Researcher: The target is an MBL fold metallo-hydrolase from Pseudomonadota.

Target sequence: MLFYNTGNEGDLQHMSDHGGVAYQLLTHRDEAGPSQARIRDRFGCKLGCSAIEAPFVAKHGKPDLEFGADDDRIEDIDIVHTPGHTDGSVCFFYRSPHGQSYLFSGDTIFQWNGKWSTFVLSSFGGSKAALAESLTRLRAWSPDIVLSSGFVGEVAYREVTREDWTAALDERIARLGGSS

Starting minibinder sequence: MDDDIRTLDIYLGDGGRRLTVRYRPQTAAENARYRERLRARGSDDDPLDDDDRYPIFRERFLRAWAYIS

Folding the sequences together gives this model.
Amino acid sequence: MLFYNTGNEGDLQHMSDHGGVAYQLLTHRDEAGPSQARIRDRFGCKLGCSAIEAPFVAKHGKPDLEFGADDDRIEDIDIVHTPGHTDGSVCFFYRSPHGQSYLFSGDTIFQWNGKWSTFVLSSFGGSKAALAESLTRLRAWSPDIVLSSGFVGEVAYREVTREDWTAALDERIARLGGSS
Amino acid sequence: MDDDIRTLDIYLGDGGRRLTVRYRPQTAAENARYRERLRARGSDDDPLDDDDRYPIFRERFLRAWAYIS
């Protein structure tokens, strides 16, 4: 299972050495790129994204799976629809049977120099109101580690407690301001 | 340019599967260019609203990927 995208041959060789890729999952259109075709040709994997994102992803290769609003799972991965950054953004959630839980947040919420940050792209159908609702929905999910697609600074992931997670979400919800 | 690749590698405990995350940190040179652009736009503070950040984000925003074997 590959989350997000990479064009680096060393990365693809790592995946080849560890059993290949059955699925590549994108959270939104900004993760799409030319390497989708290389990854598909190399591994014979299925490309999945939200149906809303699919026309934009298709510019680099047609998705095999288009998640509609009622699709909430693929294999052992939960799909959380979190519009706000774009109108079709999703997060993916993996709960290990033996331990920790992982949120793949895309660009919905990410690290900016050690601080939680958000980014709304209105030209991609995003909105502050939609993002605030999506962050409220994410309070129901209890990741141990949050791993974003985009980031600024030195670290692309963060280990969290439930208290840290809910505090981060509530701070970003308040900063989105209820000013709509 | 700093090519210091960071790898997070976690044993998932379910049939020998592992989570791998790879990315590179922002370089000092990239951060200096970002600060220079903020000053040129009349701001030297680090957060901008989304309208001010969008043109700059494309240069500064880094990408990671994650893989479950």

Modeller: All structures and binding outcomes here are predicted from modelled complexes, not measured.

Researcher: Is binding up, down or flat after the binder mutations Y23W/F57R/R63G?

Modeller: Predicted flat, so the start remains the parent sequence. In strand 2, W23 keeps tyrosine's contacts and adds a hydrogen bond to the target's E154 backbone. In helix 2, R57 trades the target's aromatic patch, F110, W112 and F119, for a salt bridge to its D30. In strand 3, G63 loses the salt bridge to target D107. Gains and losses may cancel.

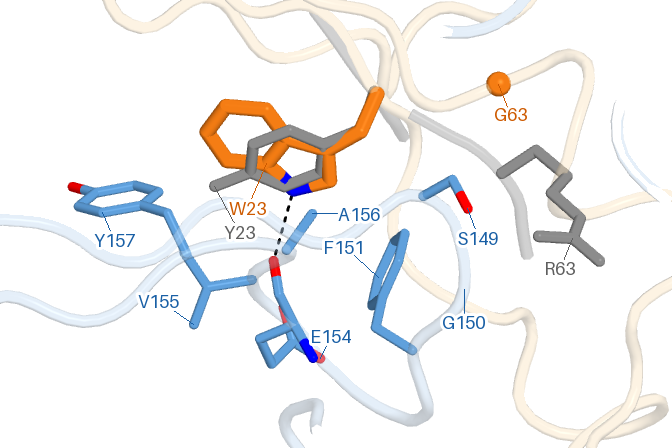
Y23W and R63G near target S149, F151, E154 and Y157, with old side chains gray, new ones orange and target residues blue. Throughout, dashed lines are the polar contacts of just the one model drawn; only those that persist from model to model count as bonds in the text.

Researcher: If L8I/D14N/F61I were the only difference from the parent sequence, would binding remain the same?

Modeller: Yes, about the same by prediction, so none is kept. I8 in strand 1 still rests against target Y157. Loop residue N14 gains a hydrogen bond to target Y94, while I61, in the loop before strand 3, only grazes the target where phenylalanine lay against its D107, F110, G150 and F151.

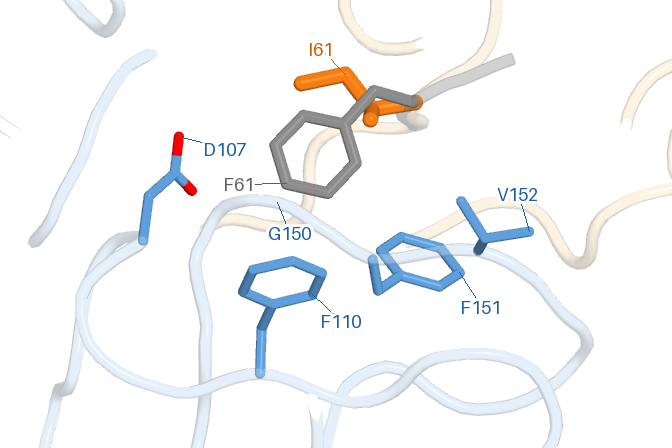
F61I beside target D107, F110, G150 and F151.

Researcher: Would D50K leave the binder binding any differently?

Modeller: No, essentially no differently in the model, and it is dropped. This loop position loses its hydrogen bond to the target's V120 backbone and most contact with its F119. A new salt bridge from binder D46 to target R172 may help compensate.

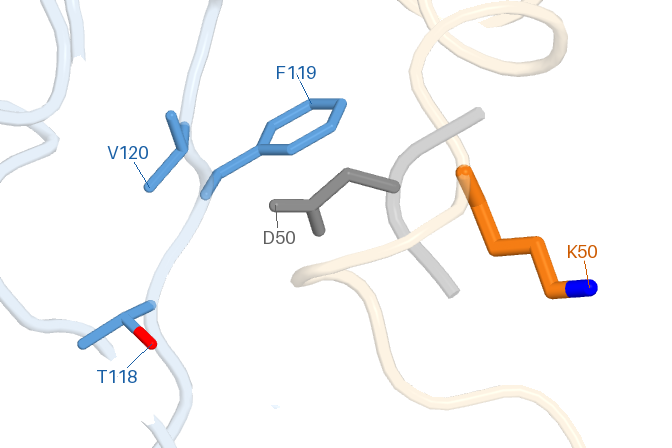
D50K beside target T118, F119 and V120.

Researcher: Does F61V reduce the binder's hold on the target?

Modeller: No, the predicted hold becomes far firmer, and this becomes the parent sequence. Valine keeps target G150 and meets W112, giving up D107, F110 and F151. Binder L48 also settles onto the aromatic patch. A compact side chain may let that neighbouring loop fit better. The slightly larger isoleucine brings no such gain, though it comes with other mutations.

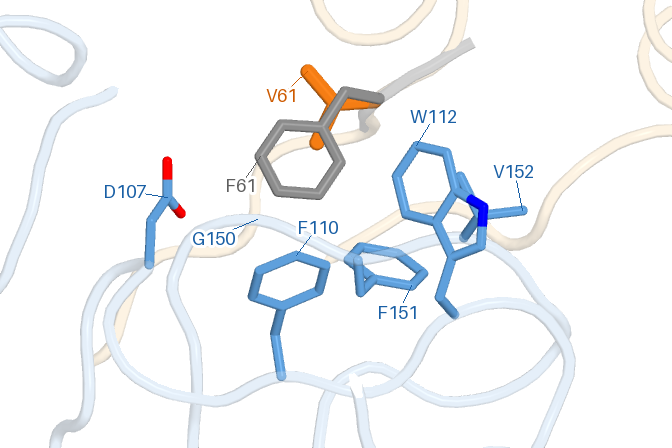
F61V among target F110, W112, G150 and F151.

Researcher: What does Y23W/F57R/Y67H do to affinity?

Modeller: It lowers predicted affinity, so the parent sequence stands. W23 again bonds to the target's E154 backbone, but binder R57 and L48 both lose target F110. In strand 3, H67 keeps target M15 and H18 but loses L2, H14 and V21. Thinner hydrophobic packing may be responsible, though no single mutation can be blamed.

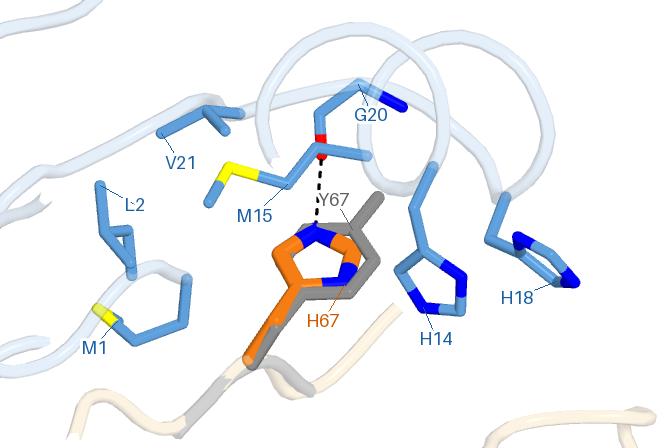
Y67H near target L2, H14, M15, H18 and V21.

Researcher: Tighter or looser binding after Y11P/F57W/W65T?

Modeller: Neither, by prediction, and none is kept. Position 11 in strand 1 has no steady target contact either way. W57 retains target W112 and F119. In strand 3, T65 loses target L2 and M15 but keeps T6 and a hydrogen bond to D11, suggesting that the large ring is dispensable.

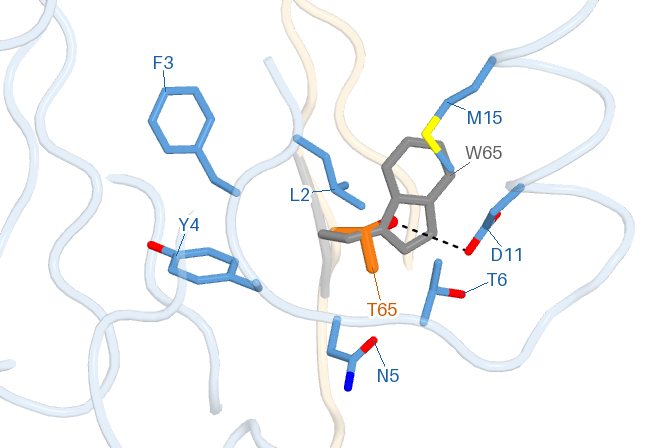
W65T near target L2, T6, D11 and M15.

Researcher: Up, down or flat after Y34R?

Modeller: Predicted binding is down, so it is dropped. This helix 1 tyrosine only brushes target W112 and N113, whereas arginine lies against V152. Binder L48 loses target F110 and W112, so a long, charged side chain may unsettle the nearby hydrophobic packing.

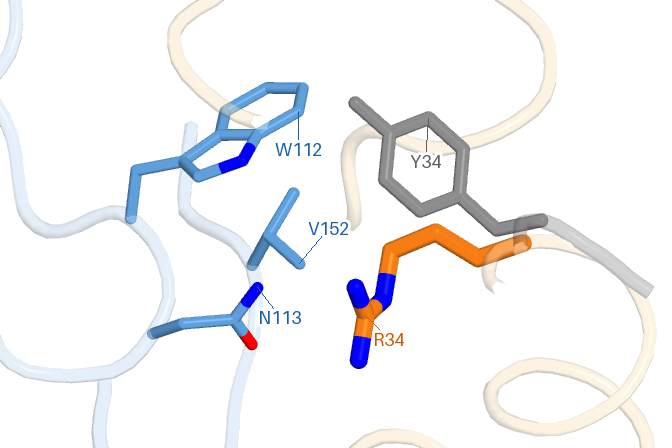
Y34R near target W112, N113 and V152.

Researcher: With R17N/T20L/R22E as the only difference, would binding remain the same?

Modeller: No, it is predicted to fall sharply, and the parent sequence stays. There, loop residue R17 forms a salt bridge with target D76, while in strand 2, T20 skims target H14 and R22 pairs with target D11. The variant cannot be placed reliably, so its contacts are unknown. Removing both positive charges and putting an acid near that aspartate is a plausible cause.

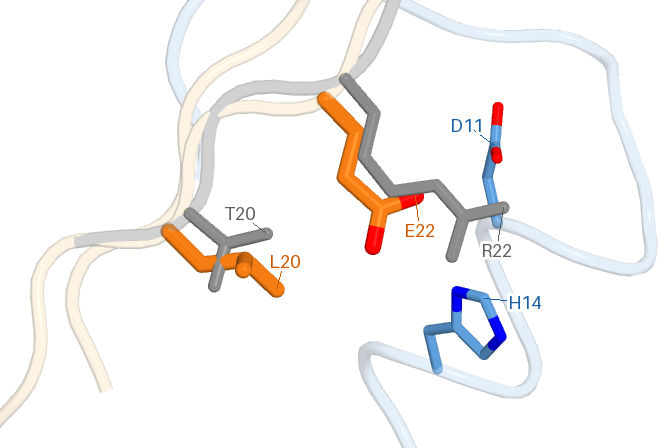
R22E and T20L with target D11 and H14.

Researcher: Would the binder bind any differently with Y54E?

Modeller: Yes, more weakly by prediction, so it is not kept. This helix 2 tyrosine hydrogen-bonds to target D30 and lies against F119, L121 and F124. Glutamate keeps only F119 and L121. It offers less hydrophobic surface, and the target's D30 may repel it.

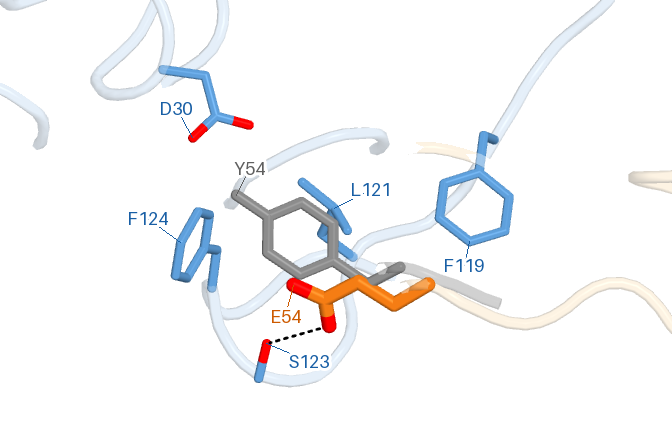
Y54E near target D30, F119, L121 and F124.

Researcher: Does L48F/A64R/A66L weaken the hold?

Modeller: Yes, the predicted hold is greatly reduced, and all are dropped. In the parent sequence, L48 covers the aromatic patch, while A64 and A66 in strand 3 pair backbone to backbone with target S149 and F3. Bulkier side chains may crowd these sites, but the variant has no dependable bound arrangement to confirm that.

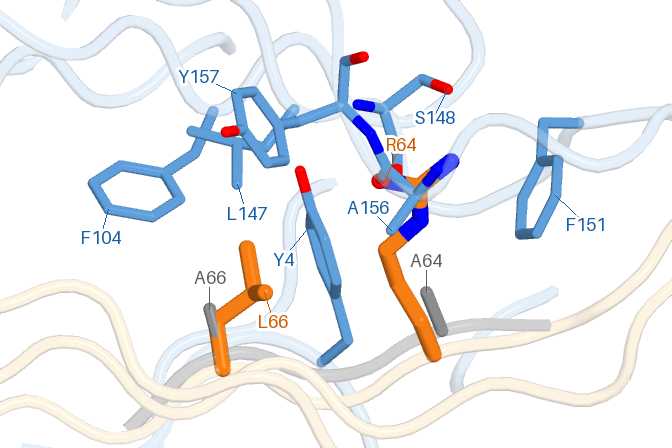
A64R and A66L with target Y4, F104, L147 and F151.

Researcher: What does A64W alone do to affinity?

Modeller: It lowers computed affinity, so alanine stays. Tryptophan preserves the backbone bond to target S149 and adds contacts with L147, S148, F151 and A156, but binder V21 loses target L147. The ring may gain its contacts by displacing a useful neighbour.

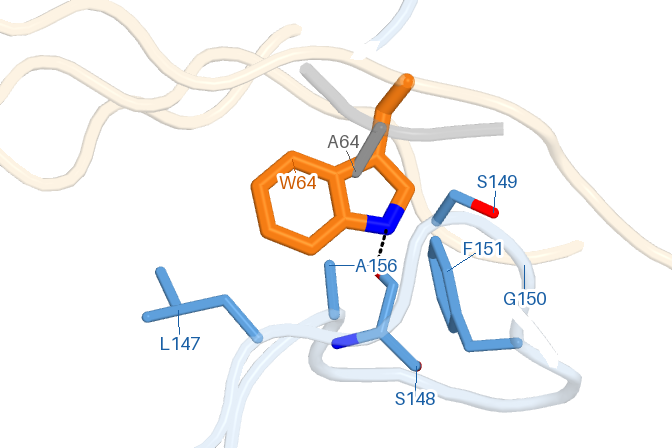
A64W among target L147, S148, S149, F151 and A156.

Researcher: Tighter or looser after L62F?

Modeller: Looser in the prediction, so leucine stays. Both residues in this strand 3 position touch target F151 and pair with its backbone, so local contacts don't explain the result. Elsewhere, binder L48, R53 and V61 each lose some contact with the aromatic patch, which may matter.

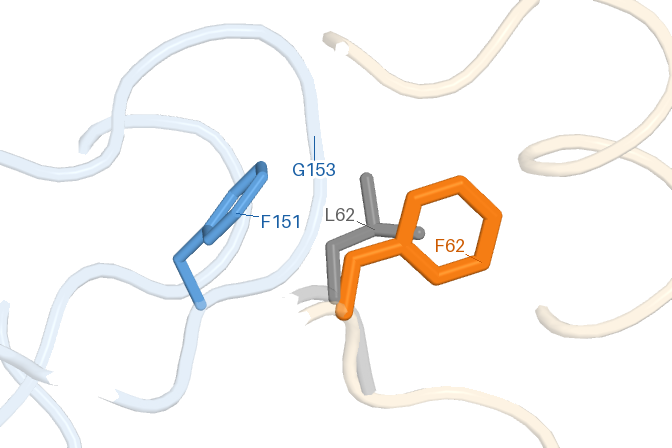
L62F beside target F151 and G153.

Researcher: Is binding up, down or flat after D46T/D51E/F57W?

Modeller: Far down by prediction, so the parent sequence stands. Loop residue T46 loses a faint contact with target W112. In helix 2, E51 loses aspartate's hydrogen bonds to target S122 and S123, perhaps because it is too long. W57 keeps the aromatic patch and adds target V152, but binder L48 leaves the patch. This step doesn't separate those effects.

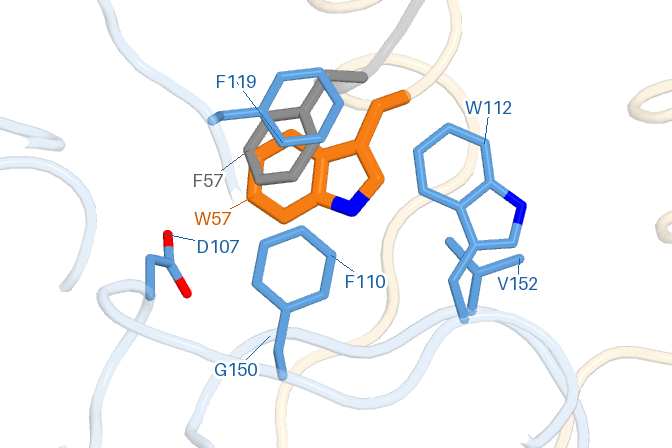
F57W among target F110, W112, F119 and V152.

Researcher: If only Q26L/W65F/I68L changed, would binding stay the same?

Modeller: No, it is expected to decrease greatly, so none is kept. In the parent sequence, loop residue Q26 and strand 3 residue I68 make backbone bonds to target G153 and M1, and W65 hydrogen-bonds to target D11. The variant's placement is too uncertain to show which mutation matters.

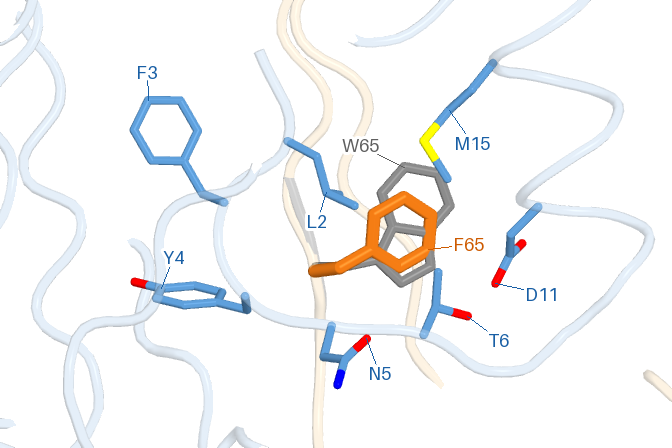
W65F with target L2, T6, D11 and M15.

Researcher: Would R60F make it bind any differently?

Modeller: Yes, more strongly in the model, and it joins F61V in the parent sequence. This helix 2 arginine rests against target W112, whereas phenylalanine only grazes F151 and V152. Binder Y34 and D46 gain hydrogen bonds to target N113, and binder P47 meets target W112, but binder L48 loses some packing. The contacts don't clearly explain the gain, which may be indirect.

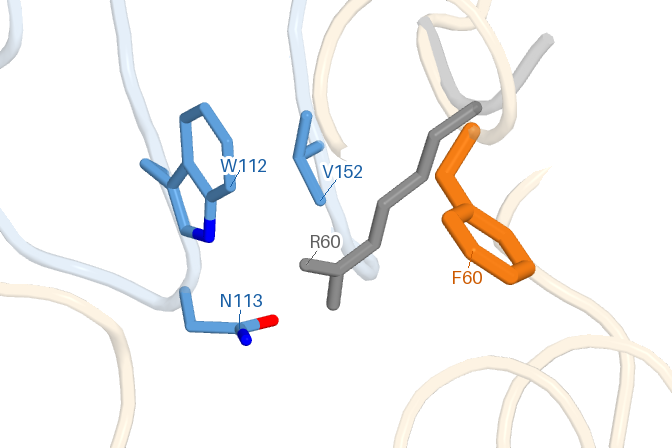
R60F near target W112, N113 and V152.

Researcher: Does R17L reduce the hold?

Modeller: Yes, the predicted hold is reduced, so arginine stays. It supplies a salt bridge to target D76 and a hydrogen bond to Y94. Leucine can make neither and merely brushes that tyrosine, suggesting that this loop site favors a positive, hydrogen-bonding side chain.

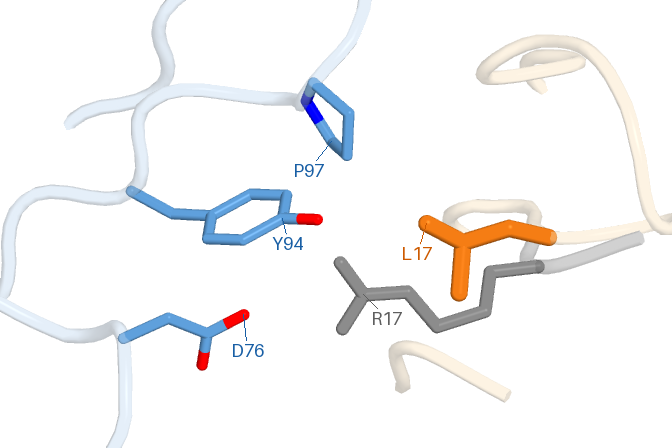
R17L near target D76, Y94 and P97.

Researcher: What does D9I/Y34L/W65S do to affinity?

Modeller: It raises predicted affinity, and all are carried forward. Position 9 in strand 1 has no steady target contact before or after. L34 keeps its packing against target W112 without tyrosine's hydrogen bonds, and may suit that ring better than the charged arginine does. S65 retains only target T6, while binder R18 gains a hydrogen bond to target H18. The credit belongs to the combination.

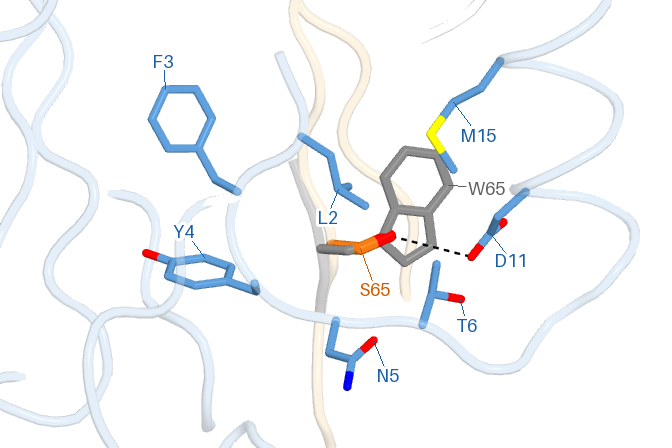
W65S near target L2, T6, D11 and M15.

Researcher: Which design is best overall?

Modeller: The one carrying D9I/Y34L/R60F/F61V/W65S. It is predicted to bind far better than the start, with a confidently modelled interface.

Its sequence: MDDDIRTLIIYLGDGGRRLTVRYRPQTAAENARLRERLRARGSDDDPLDDDDRYPIFREFVLRASAYIS

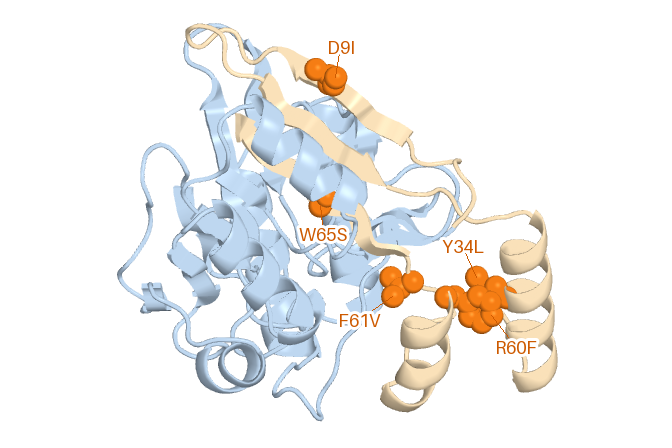
The final complex, with the target pale blue, the binder pale orange and side chains that differ from the start as orange spheres.

Researcher: What does this target want from a binder?

Modeller: The predictions favor a strand whose residues 62, 64, 66 and 68 pair with the target's backbone at F151, S149, F3 and M1. Along it, they favor leucine over phenylalanine at 62 and small alanine at 64, and, on grouped mutations only, alanine at 66 and tyrosine at 67. Position 65 can be small and polar.

Around the target's F110, W112 and F119, they favor hydrophobic cover from binder L48 and F57, with compact valine nearby at 61, the largest gain from a single mutation. Phenylalanine beats arginine at 60, and binder Y54 supplies both a ring and a hydrogen bond. Arginine at 17 suits target D76, and probably at 22 suits target D11.

They disfavor arginine at 34, glutamate at 54, leucine at 17 and extra bulk at 62 or 64, even where that bulk adds contacts.